The target is the HflX-type G domain of the GTPase HflX from Treponema denticola.

Target sequence: KIGAIVGYTNAGKSSLLKKLSGAEVFTEDKLFATLDAETRKVFLQTGEKNIQILLTDTVGFVSNLPHQLIDAFRSTLEEAALADFLIIVCDAAHPAMPECLEVTKKVLDELSCSDKPSIIAINKMDDIFDEAQLLNLKERYPEAVEISVTTGQGLEGLKKKITDIIIFDK

Starting minibinder sequence: SLRERRIRNGRRVLDALRAYFKEQGVKEVDEVMVYLEKVVEEGRAYAIKRIIDLFLEGYEEGNLQKALEKMLEFAKEFLAQ

Predicted starting complex, target first:
Amino acid sequence: KIGAIVGYTNAGKSSLLKKLSGAEVFTEDKLFATLDAETRKVFLQTGEKNIQILLTDTVGFVSNLPHQLIDAFRSTLEEAALADFLIIVCDAAHPAMPECLEVTKKVLDELSCSDKPSIIAINKMDDIFDEAQLLNLKERYPEAVEISVTTGQGLEGLKKKITDIIIFDK
Amino acid sequence: SLRERRIRNGRRVLDALRAYFKEQGVKEVDEVMVYLEKVVEEGRAYAIKRIIDLFLEGYEEGNLQKALEKMLEFAKEFLAQ
């Protein structure tokens, strides 16, 4: 099974991949020795299963990018649309996070990915101190997993959701 | 094939970047594009992603000339393999 991590630049996609893949990743010194520097093995061990998957990072989105660049950059996501499932990473602390998520969903729909199994991971929860915002996030995105790559918050819940997708899809 | 699609998409990225850099007055664009075109011809997805990431870094910093220079550095490293 192959998952693709998608979302805006600086939402934490590459950090999430590194955190989930653990110690089996070689250093940057060997980057040019392997074709899969963007794709890493991830081992999922919930209390129920031990599963290996592949996760790949993707080109991030940026607000206010000129139209002609957006179209060209979008074409590089076509390969990631072949993944078995998606992890959509958002930055909880970004004031325009809902708008960024909507743009991400529109791009994925244009790539015919709207029916692909997906998980919304709201990252950087360690930067949220406003209780009203915390409640709003849970009400607005009840299916999302709230995480912090930096502290490790919510990562076990994320792994469980990934495992559930893999089992359910079979 | 997947490799042919990667090359086609990479060329689209370079065409768009070439035009955008020239619109912004960035210098030596065509010279650097010769190297980047060779990188794209290898058909490796990670290389295309790296080129885009370097552009986005310079775009967010407001320094497109430096982004082009970093892309050249990457291309030379990649091609030296």

All structures and binding effects here are model predictions, not experimental findings.

Q: If a mutant changing the binder's alanine 45 to histidine were built, would it outbind the starting design?

A: Probably not; they are predicted to be even. Ala45, on the binder's third helix, only grazes the target's Glu79. Histidine reaches far enough to hydrogen bond with it and with the target's Asp57 backbone, but these bonds bring no clear gain. The starting design remains the current lead.

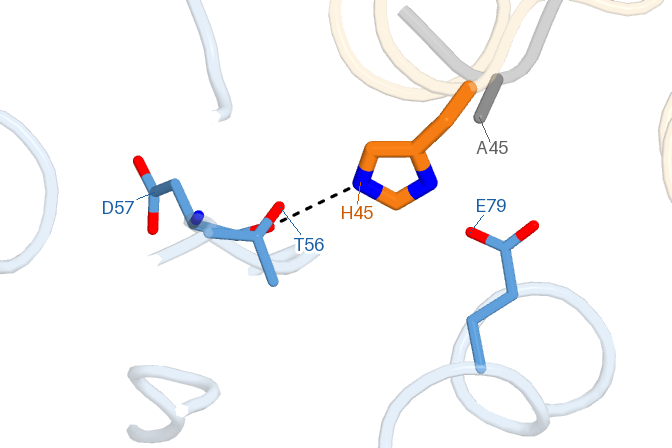
Alanine 45 to histidine, with the old side chain gray, the new one orange, and target residues Thr56, Asp57 and Glu79 blue. The close-ups each come from a single predicted structure, whose polar contacts are dashed; the text follows the consensus of the predictions, so the two can differ.

Q: Is changing arginine 5 to methionine, arginine 12 to lysine and leucine 56 to lysine an upgrade?

A: No, the prediction is more of a sidegrade, so the current lead stays. On the first helix, Met5 settles against the target's Glu78 and Glu79, while position 12 remains peripheral. Lys56 trades hydrophobic contact with the target's Leu65 and Phe73 for hydrogen bonds to its Thr9 and Gly60 backbone. Gains and losses may cancel.

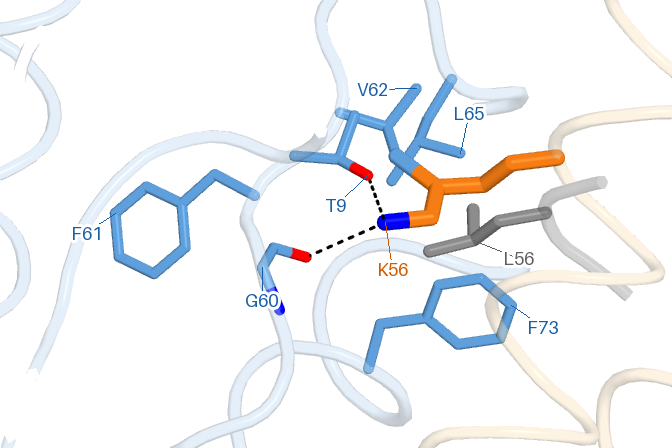
Leucine 56 to lysine, near target residues Thr9, Gly60, Val62 and Phe73.

Q: Is it harmful or helpful to change arginine 6 to lysine, asparagine 9 to serine and leucine 56 to phenylalanine?

A: Harmful, the model suggests. Phe56 touches the same hydrophobic patch as leucine. However, Lys6 loses the salt bridge to the target's Glu79, and the shorter Ser9 drops hydrogen bonds to the target's Glu78 and Ser75 backbone. Those polar losses are plausible causes.

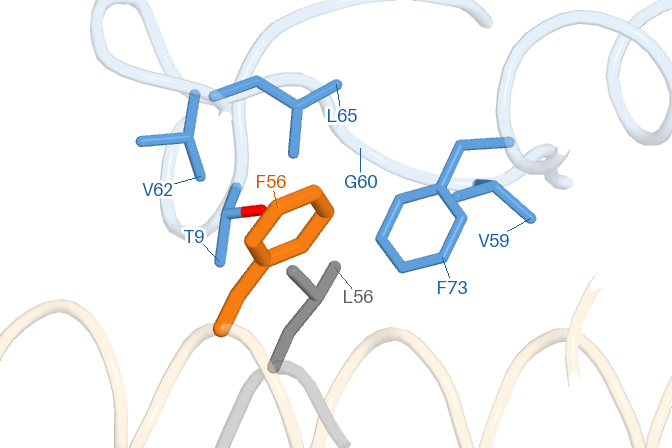
Leucine 56 to phenylalanine, near target residues Val62, Leu65 and Phe73.

Q: How does changing arginine 12 to lysine, alanine 45 to histidine and leucine 56 to tyrosine affect affinity?

A: Predicted affinity increases, and this mutant becomes the current lead. Tyr56 lies against the target's Thr9, Val62 and Phe73 and hydrogen bonds to its Gly60 backbone. A ring tipped with a hydroxyl suits a greasy patch with exposed backbone at its edge. His45 meets the target's Glu38 and Glu79, and Lys12 stays marginal. Both appeared in earlier ties, which points toward tyrosine without isolating it.

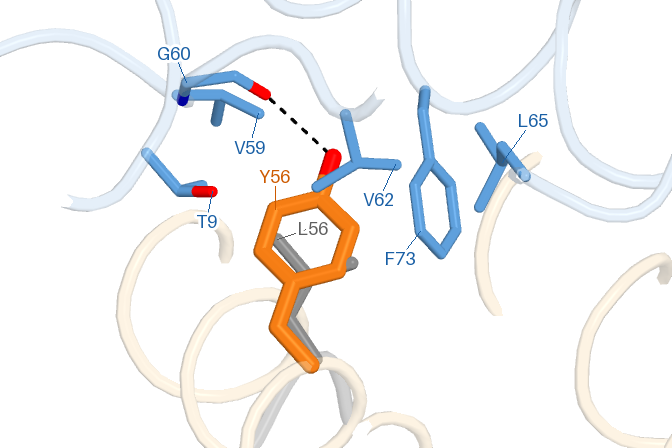
Leucine 56 to tyrosine, near target residues Thr9, Gly60, Val62 and Phe73.

Q: Would changing lysine 12 to arginine, lysine 38 to glutamate and histidine 45 to alanine beat the current lead?

A: Probably not; the model has them level, and the mutant is set aside. The binder's position 38 makes no lasting target contact, and Ala45 finds the target's Asp36 through a backbone hydrogen bond. The previous gain survives with positions 12 and 45 reverted, strengthening the case for Tyr56.

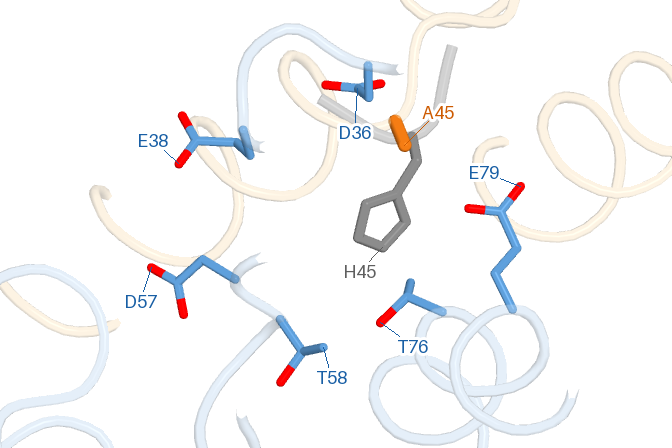
Histidine 45 to alanine, near target residues Asp36, Glu38 and Glu79.

Q: Is changing leucine 17 to valine, tyrosine 20 to glutamate and tyrosine 56 to leucine an upgrade?

A: No, it is a large predicted downgrade. Val17 no longer reaches the target's Leu69, and Glu20 largely abandons the target's Pro66, Gln68 and Leu69, a mostly nonpolar surface ill suited to a charge. Leu56 cannot hydrogen bond to the target's Gly60, and the binder's Asn9 loses its bonds too. Any of these could contribute.

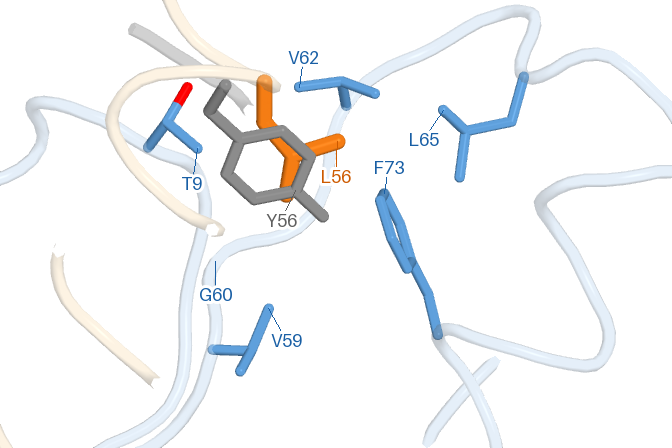
Tyrosine 56 to leucine, near target residues Thr9, Gly60, Val62 and Phe73.

Q: Does it harm or help to change arginine 6 to lysine, lysine 49 to tyrosine and tyrosine 56 to asparagine?

A: It harms predicted binding severely. Positions 6 and 49 give up their salt bridges to the target's Glu79 and Asp57, respectively. Asn56 keeps the bond to the target's Gly60 but loses touch with its Phe73. New hydrogen bonds from Tyr49 apparently cannot replace the lost charge pairing and hydrophobic cover.

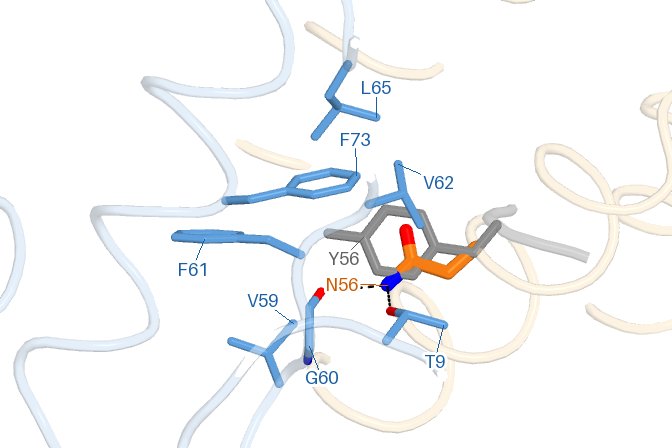
Tyrosine 56 to asparagine, near target residues Thr9, Gly60, Val62 and Phe73.

Q: What does arginine 5 to methionine alone do to affinity?

A: Computed affinity increases slightly, and Met5 joins the current lead. Its flexible, uncharged side chain lies along the target's Glu78, Glu79 and Leu82. Arg5 had formed a salt bridge with that Glu78, but the binder's Arg8 takes over, so the extra packing may come at little electrostatic cost.

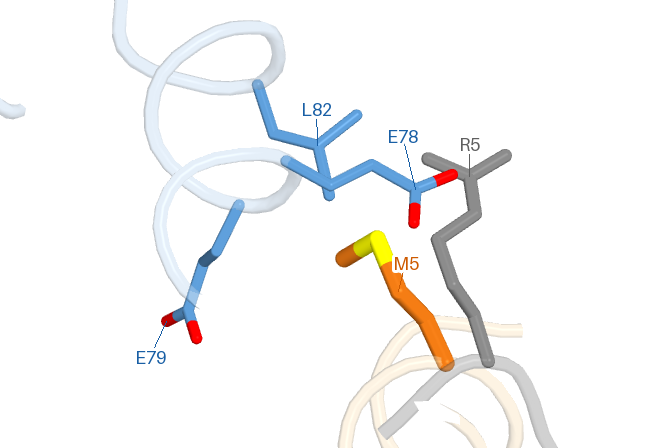
Arginine 5 to methionine, near target residues Glu78, Glu79 and Leu82.

Q: Would a mutant changing methionine 5 to arginine, histidine 45 to alanine and tyrosine 56 to leucine bind more tightly?

A: Probably not; it is expected to fall short of the current lead. These reversions remove Met5's contact with the target's Leu82, His45's hydrogen bonds to the target's Asp57 and Glu79, and Tyr56's bond to the target's Gly60. The decline fits the earlier gains, though its causes cannot be separated.

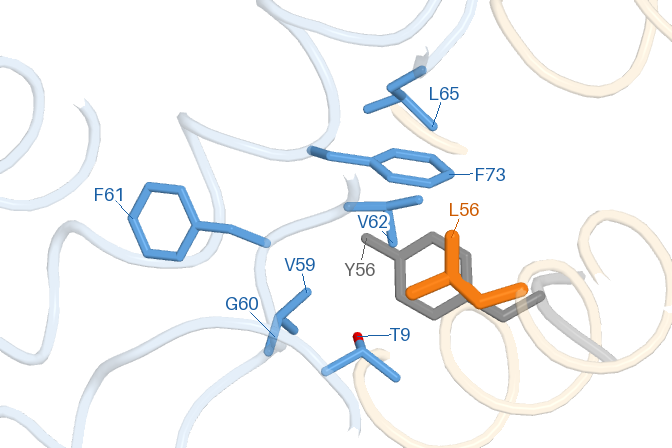
Tyrosine 56 to leucine, near target residues Gly60, Val62 and Phe73.

Q: Is changing glutamine 24 to glutamate, glutamate 28 to lysine and tyrosine 46 to serine an upgrade?

A: Yes, a slight predicted upgrade, and all three substitutions enter the current lead. Tyr46 simply rested against the target's Asp36, whereas Ser46 hydrogen bonds to it through both backbone and side chain and also touches nearby Glu38. A small donor seems to suit this acidic loop. Positions 24 and 28 have no steady partners on the target, but could act indirectly.

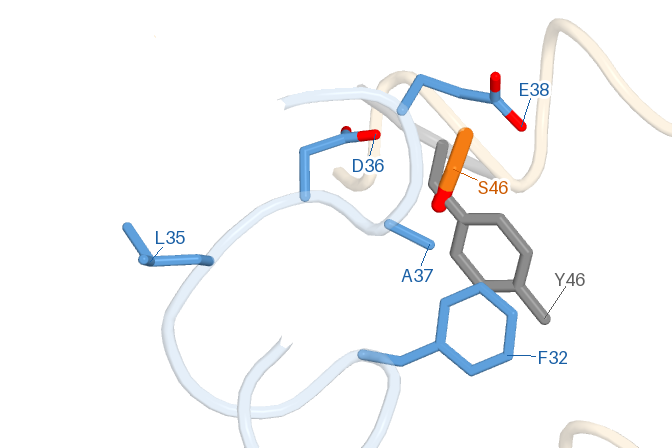
Tyrosine 46 to serine, near target residues Phe32, Asp36 and Glu38.

Q: Is changing asparagine 9 to glutamine, arginine 44 to isoleucine and isoleucine 52 to leucine harmful or helpful?

A: Very harmful, by prediction. Gln9 keeps the bond to the target's Ser75 backbone but loses the one to its Glu78. The binder's Leu52 and Val13 both part from the target's Phe73, while Ile44 gains contact with the target's Asp36. Two of these substitutions look conservative, yet length and branching may matter in a close fit.

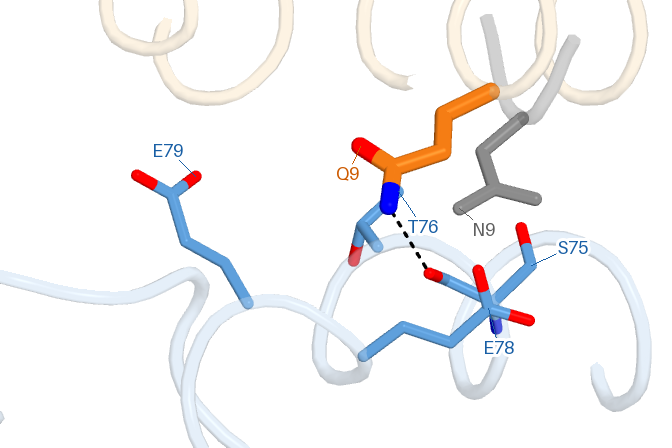
Asparagine 9 to glutamine, near target residues Ser75, Thr76 and Glu78.

Q: How does affinity respond to changing methionine 5 to alanine, tyrosine 59 to leucine and phenylalanine 78 to glutamate?

A: Modelled affinity decreases sharply. Leu59 still touches the target's Pro66 but has no hydroxyl for its Asn64 backbone. The whole binder shifts, with the start of its first helix leaving the target's Glu79 for the region around Asp29 and Thr34. The binder's Phe78 has no steady target contact, so a charge there might instead disturb the binder's fold.

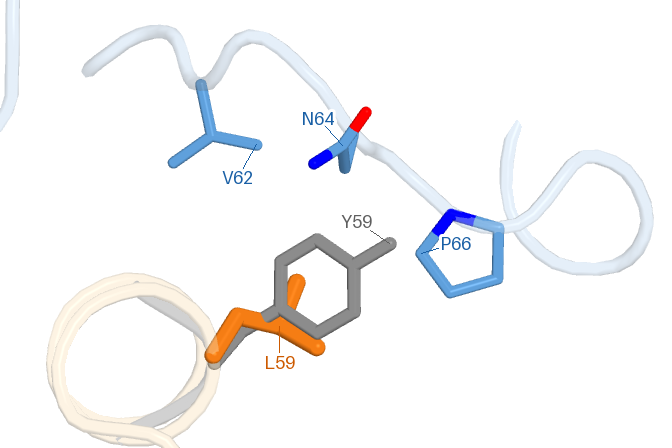
Tyrosine 59 to leucine, with the old binder laid onto the new pose, near target residues Val62, Asn64 and Pro66.

Q: If built, would the alanine 47 to phenylalanine mutant beat the current lead?

A: Probably not; a tie is predicted, and Ala47 stays. The ring reaches the target's Leu35 from a position that had no regular partner. Extra hydrophobic contact at this edge appears to be worth little.

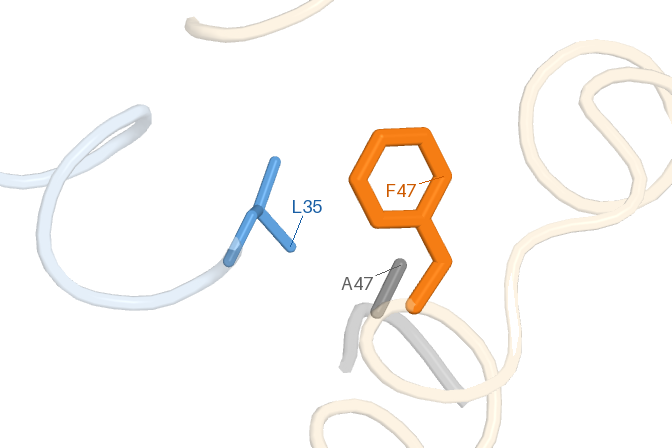
Alanine 47 to phenylalanine, near target residue Leu35.

Q: Is arginine 44 to lysine an upgrade?

A: No, it is a computed sidegrade and is not kept. From this binder loop, either side chain only brushes the target's Asp36. With charge and contacts unchanged, a tie makes sense.

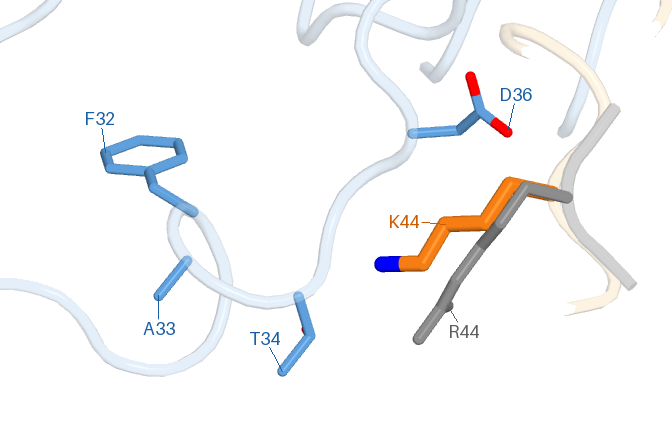
Arginine 44 to lysine, near target residues Phe32, Thr34 and Asp36.

Q: Is it harmful or helpful to change lysine 28 to glycine, arginine 44 to serine and tyrosine 56 to glutamine?

A: Strongly harmful, in the model. Gln56 hydrogen bonds to the target's Thr9 and Gly60 but leaves its Phe73, as asparagine did, hinting that polar bonds alone cannot replace tyrosine. The binder's Met5 also loses its packing. The two loop positions had little or no target contact, though glycine could loosen the binder.

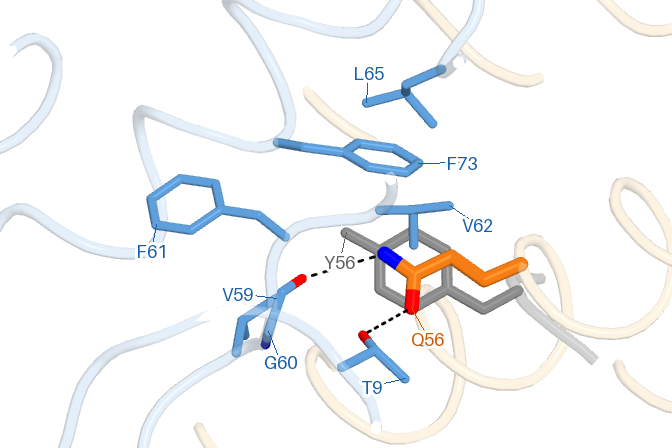
Tyrosine 56 to glutamine, near target residues Thr9, Gly60, Val62 and Phe73.

Q: What happens to affinity on changing arginine 6 to histidine, asparagine 9 to histidine and tyrosine 56 to tryptophan?

A: Predicted affinity drops steeply. His9 preserves asparagine's hydrogen bonds, and Trp56 still reaches the target's Gly60 and Phe73, though not its Thr9. His6, shorter and mostly neutral, loses the salt bridge to the target's Glu79, and the binder's Leu2 and Met5 come away too. A loosened first helix is one possible explanation.

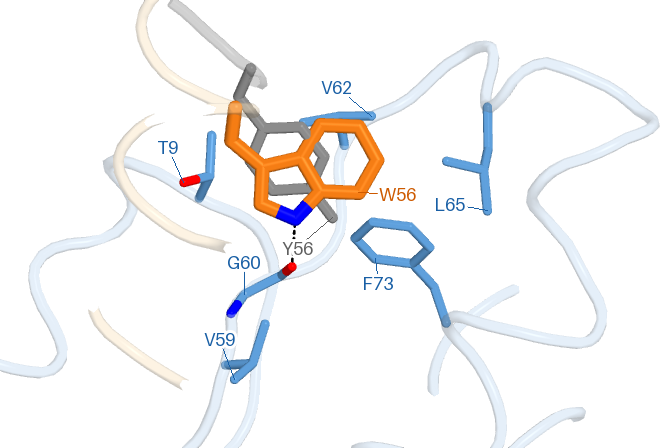
Tyrosine 56 to tryptophan, near target residues Gly60, Val62, Leu65 and Phe73.

Q: Would changing lysine 28 to glutamate, histidine 45 to alanine and phenylalanine 78 to tyrosine outdo the current lead?

A: Probably not; its computed binding falls short. Ala45 keeps a backbone bond to the target's Asp36 but loses histidine's contacts with target residues Glu38, Asp57 and Glu79. Alanine was tolerated earlier, so either histidine matters more in this setting or the other substitutions, both off the interface, act indirectly.

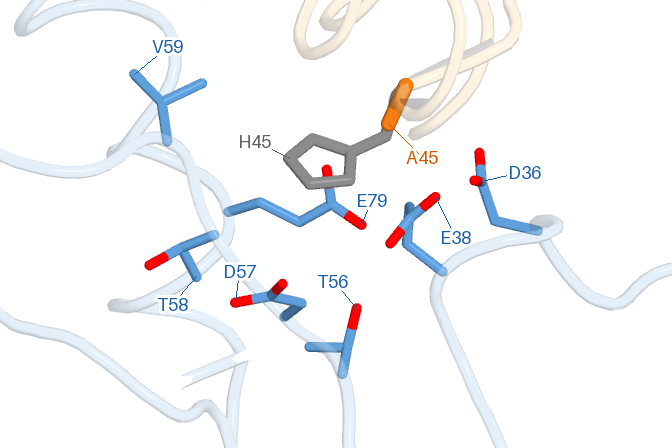
Histidine 45 to alanine, near target residues Asp36, Glu38, Asp57 and Glu79.

Q: Is changing tyrosine 20 to glutamine, lysine 49 to tryptophan and phenylalanine 78 to leucine an upgrade?

A: No, a major downgrade is predicted. Gln20 keeps tyrosine's neighbours and adds a hydrogen bond to the target's Gln68. Trp49 touches the same residues as lysine but cannot form the salt bridge to the target's Asp57. The missing charge is a reasonable suspect, although Leu78 might also alter the binder's own packing.

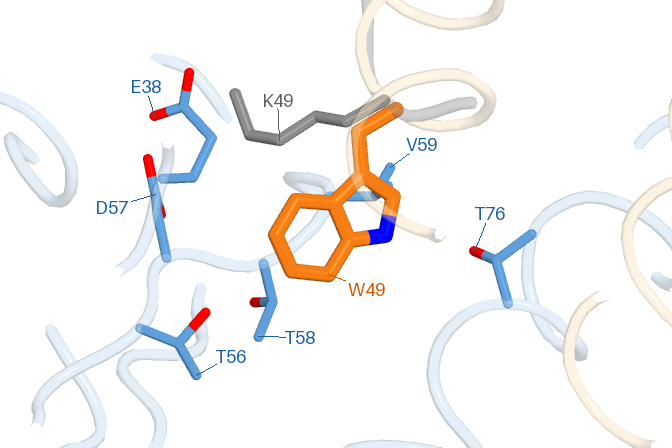
Lysine 49 to tryptophan, near target residues Glu38, Asp57, Thr58 and Val59.

Q: Does changing methionine 5 to asparagine, tyrosine 20 to phenylalanine and serine 46 to leucine harm or help?

A: It greatly harms expected binding. Phe20 retains tyrosine's contacts, but Asn5 lets go of the target's Glu78 and Glu79. Leu46 swaps hydrogen bonds to the target's Asp36 for contact with neighbouring Leu35 and Ala37. Met5 and Ser46 arrived with only slight gains, so these losses do not fully explain the size of the drop.

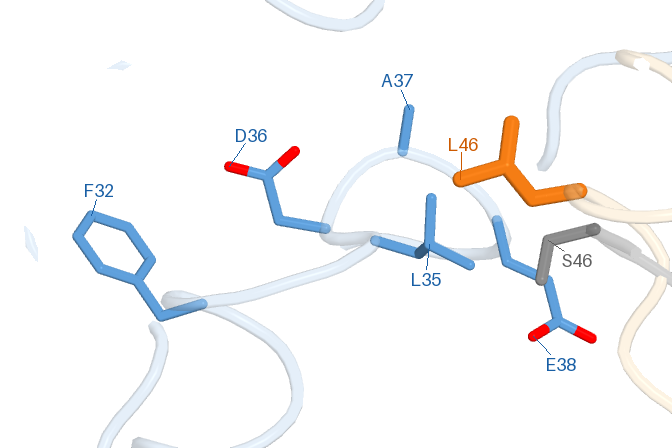
Serine 46 to leucine, near target residues Leu35, Asp36, Ala37 and Glu38.

The best design overall is the current lead, carrying Met5, Lys12, Glu24, Lys28, His45, Ser46 and Tyr56. It is predicted to bind far better than the starting design, with a confidently modelled interface.

Final sequence: SLREMRIRNGRKVLDALRAYFKEEGVKKVDEVMVYLEKVVEEGRHSAIKRIIDLFYEGYEEGNLQKALEKMLEFAKEFLAQ

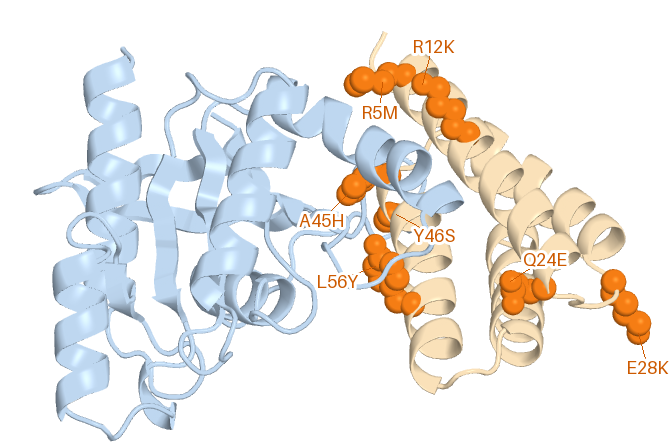
The final complex, with the target pale blue, the binder pale orange and side chains that differ from the start as orange spheres.

The predictions favor a hydrophobic center over the target's Val59, Val62, Leu69 and Phe73, supplied by the binder's Val13, Leu17, Ile52, Phe55 and Tyr56. Tyrosine is the best-supported choice at position 56, where it combines ring packing with a hydrogen bond to the target's Gly60 backbone. Alongside, the binder's aromatic Tyr20 and Tyr59 cover the target's Pro66.

Around that center, they favor positive charges and hydrogen bond donors matched to the target's acids: binder Arg6 with Glu79, binder Lys49 with Asp57, binder Asn9 with Glu78, and a small Ser46 with Asp36. Methionine at position 5 adds a little, while the value of His45 seems to depend on context.

They disfavor mutants that remove the salt bridges at positions 6 and 49, retreat from the target's Leu69 or Phe73, or replace the binder's Phe78. These warnings come from combined substitutions, so the share owed to any one position remains uncertain.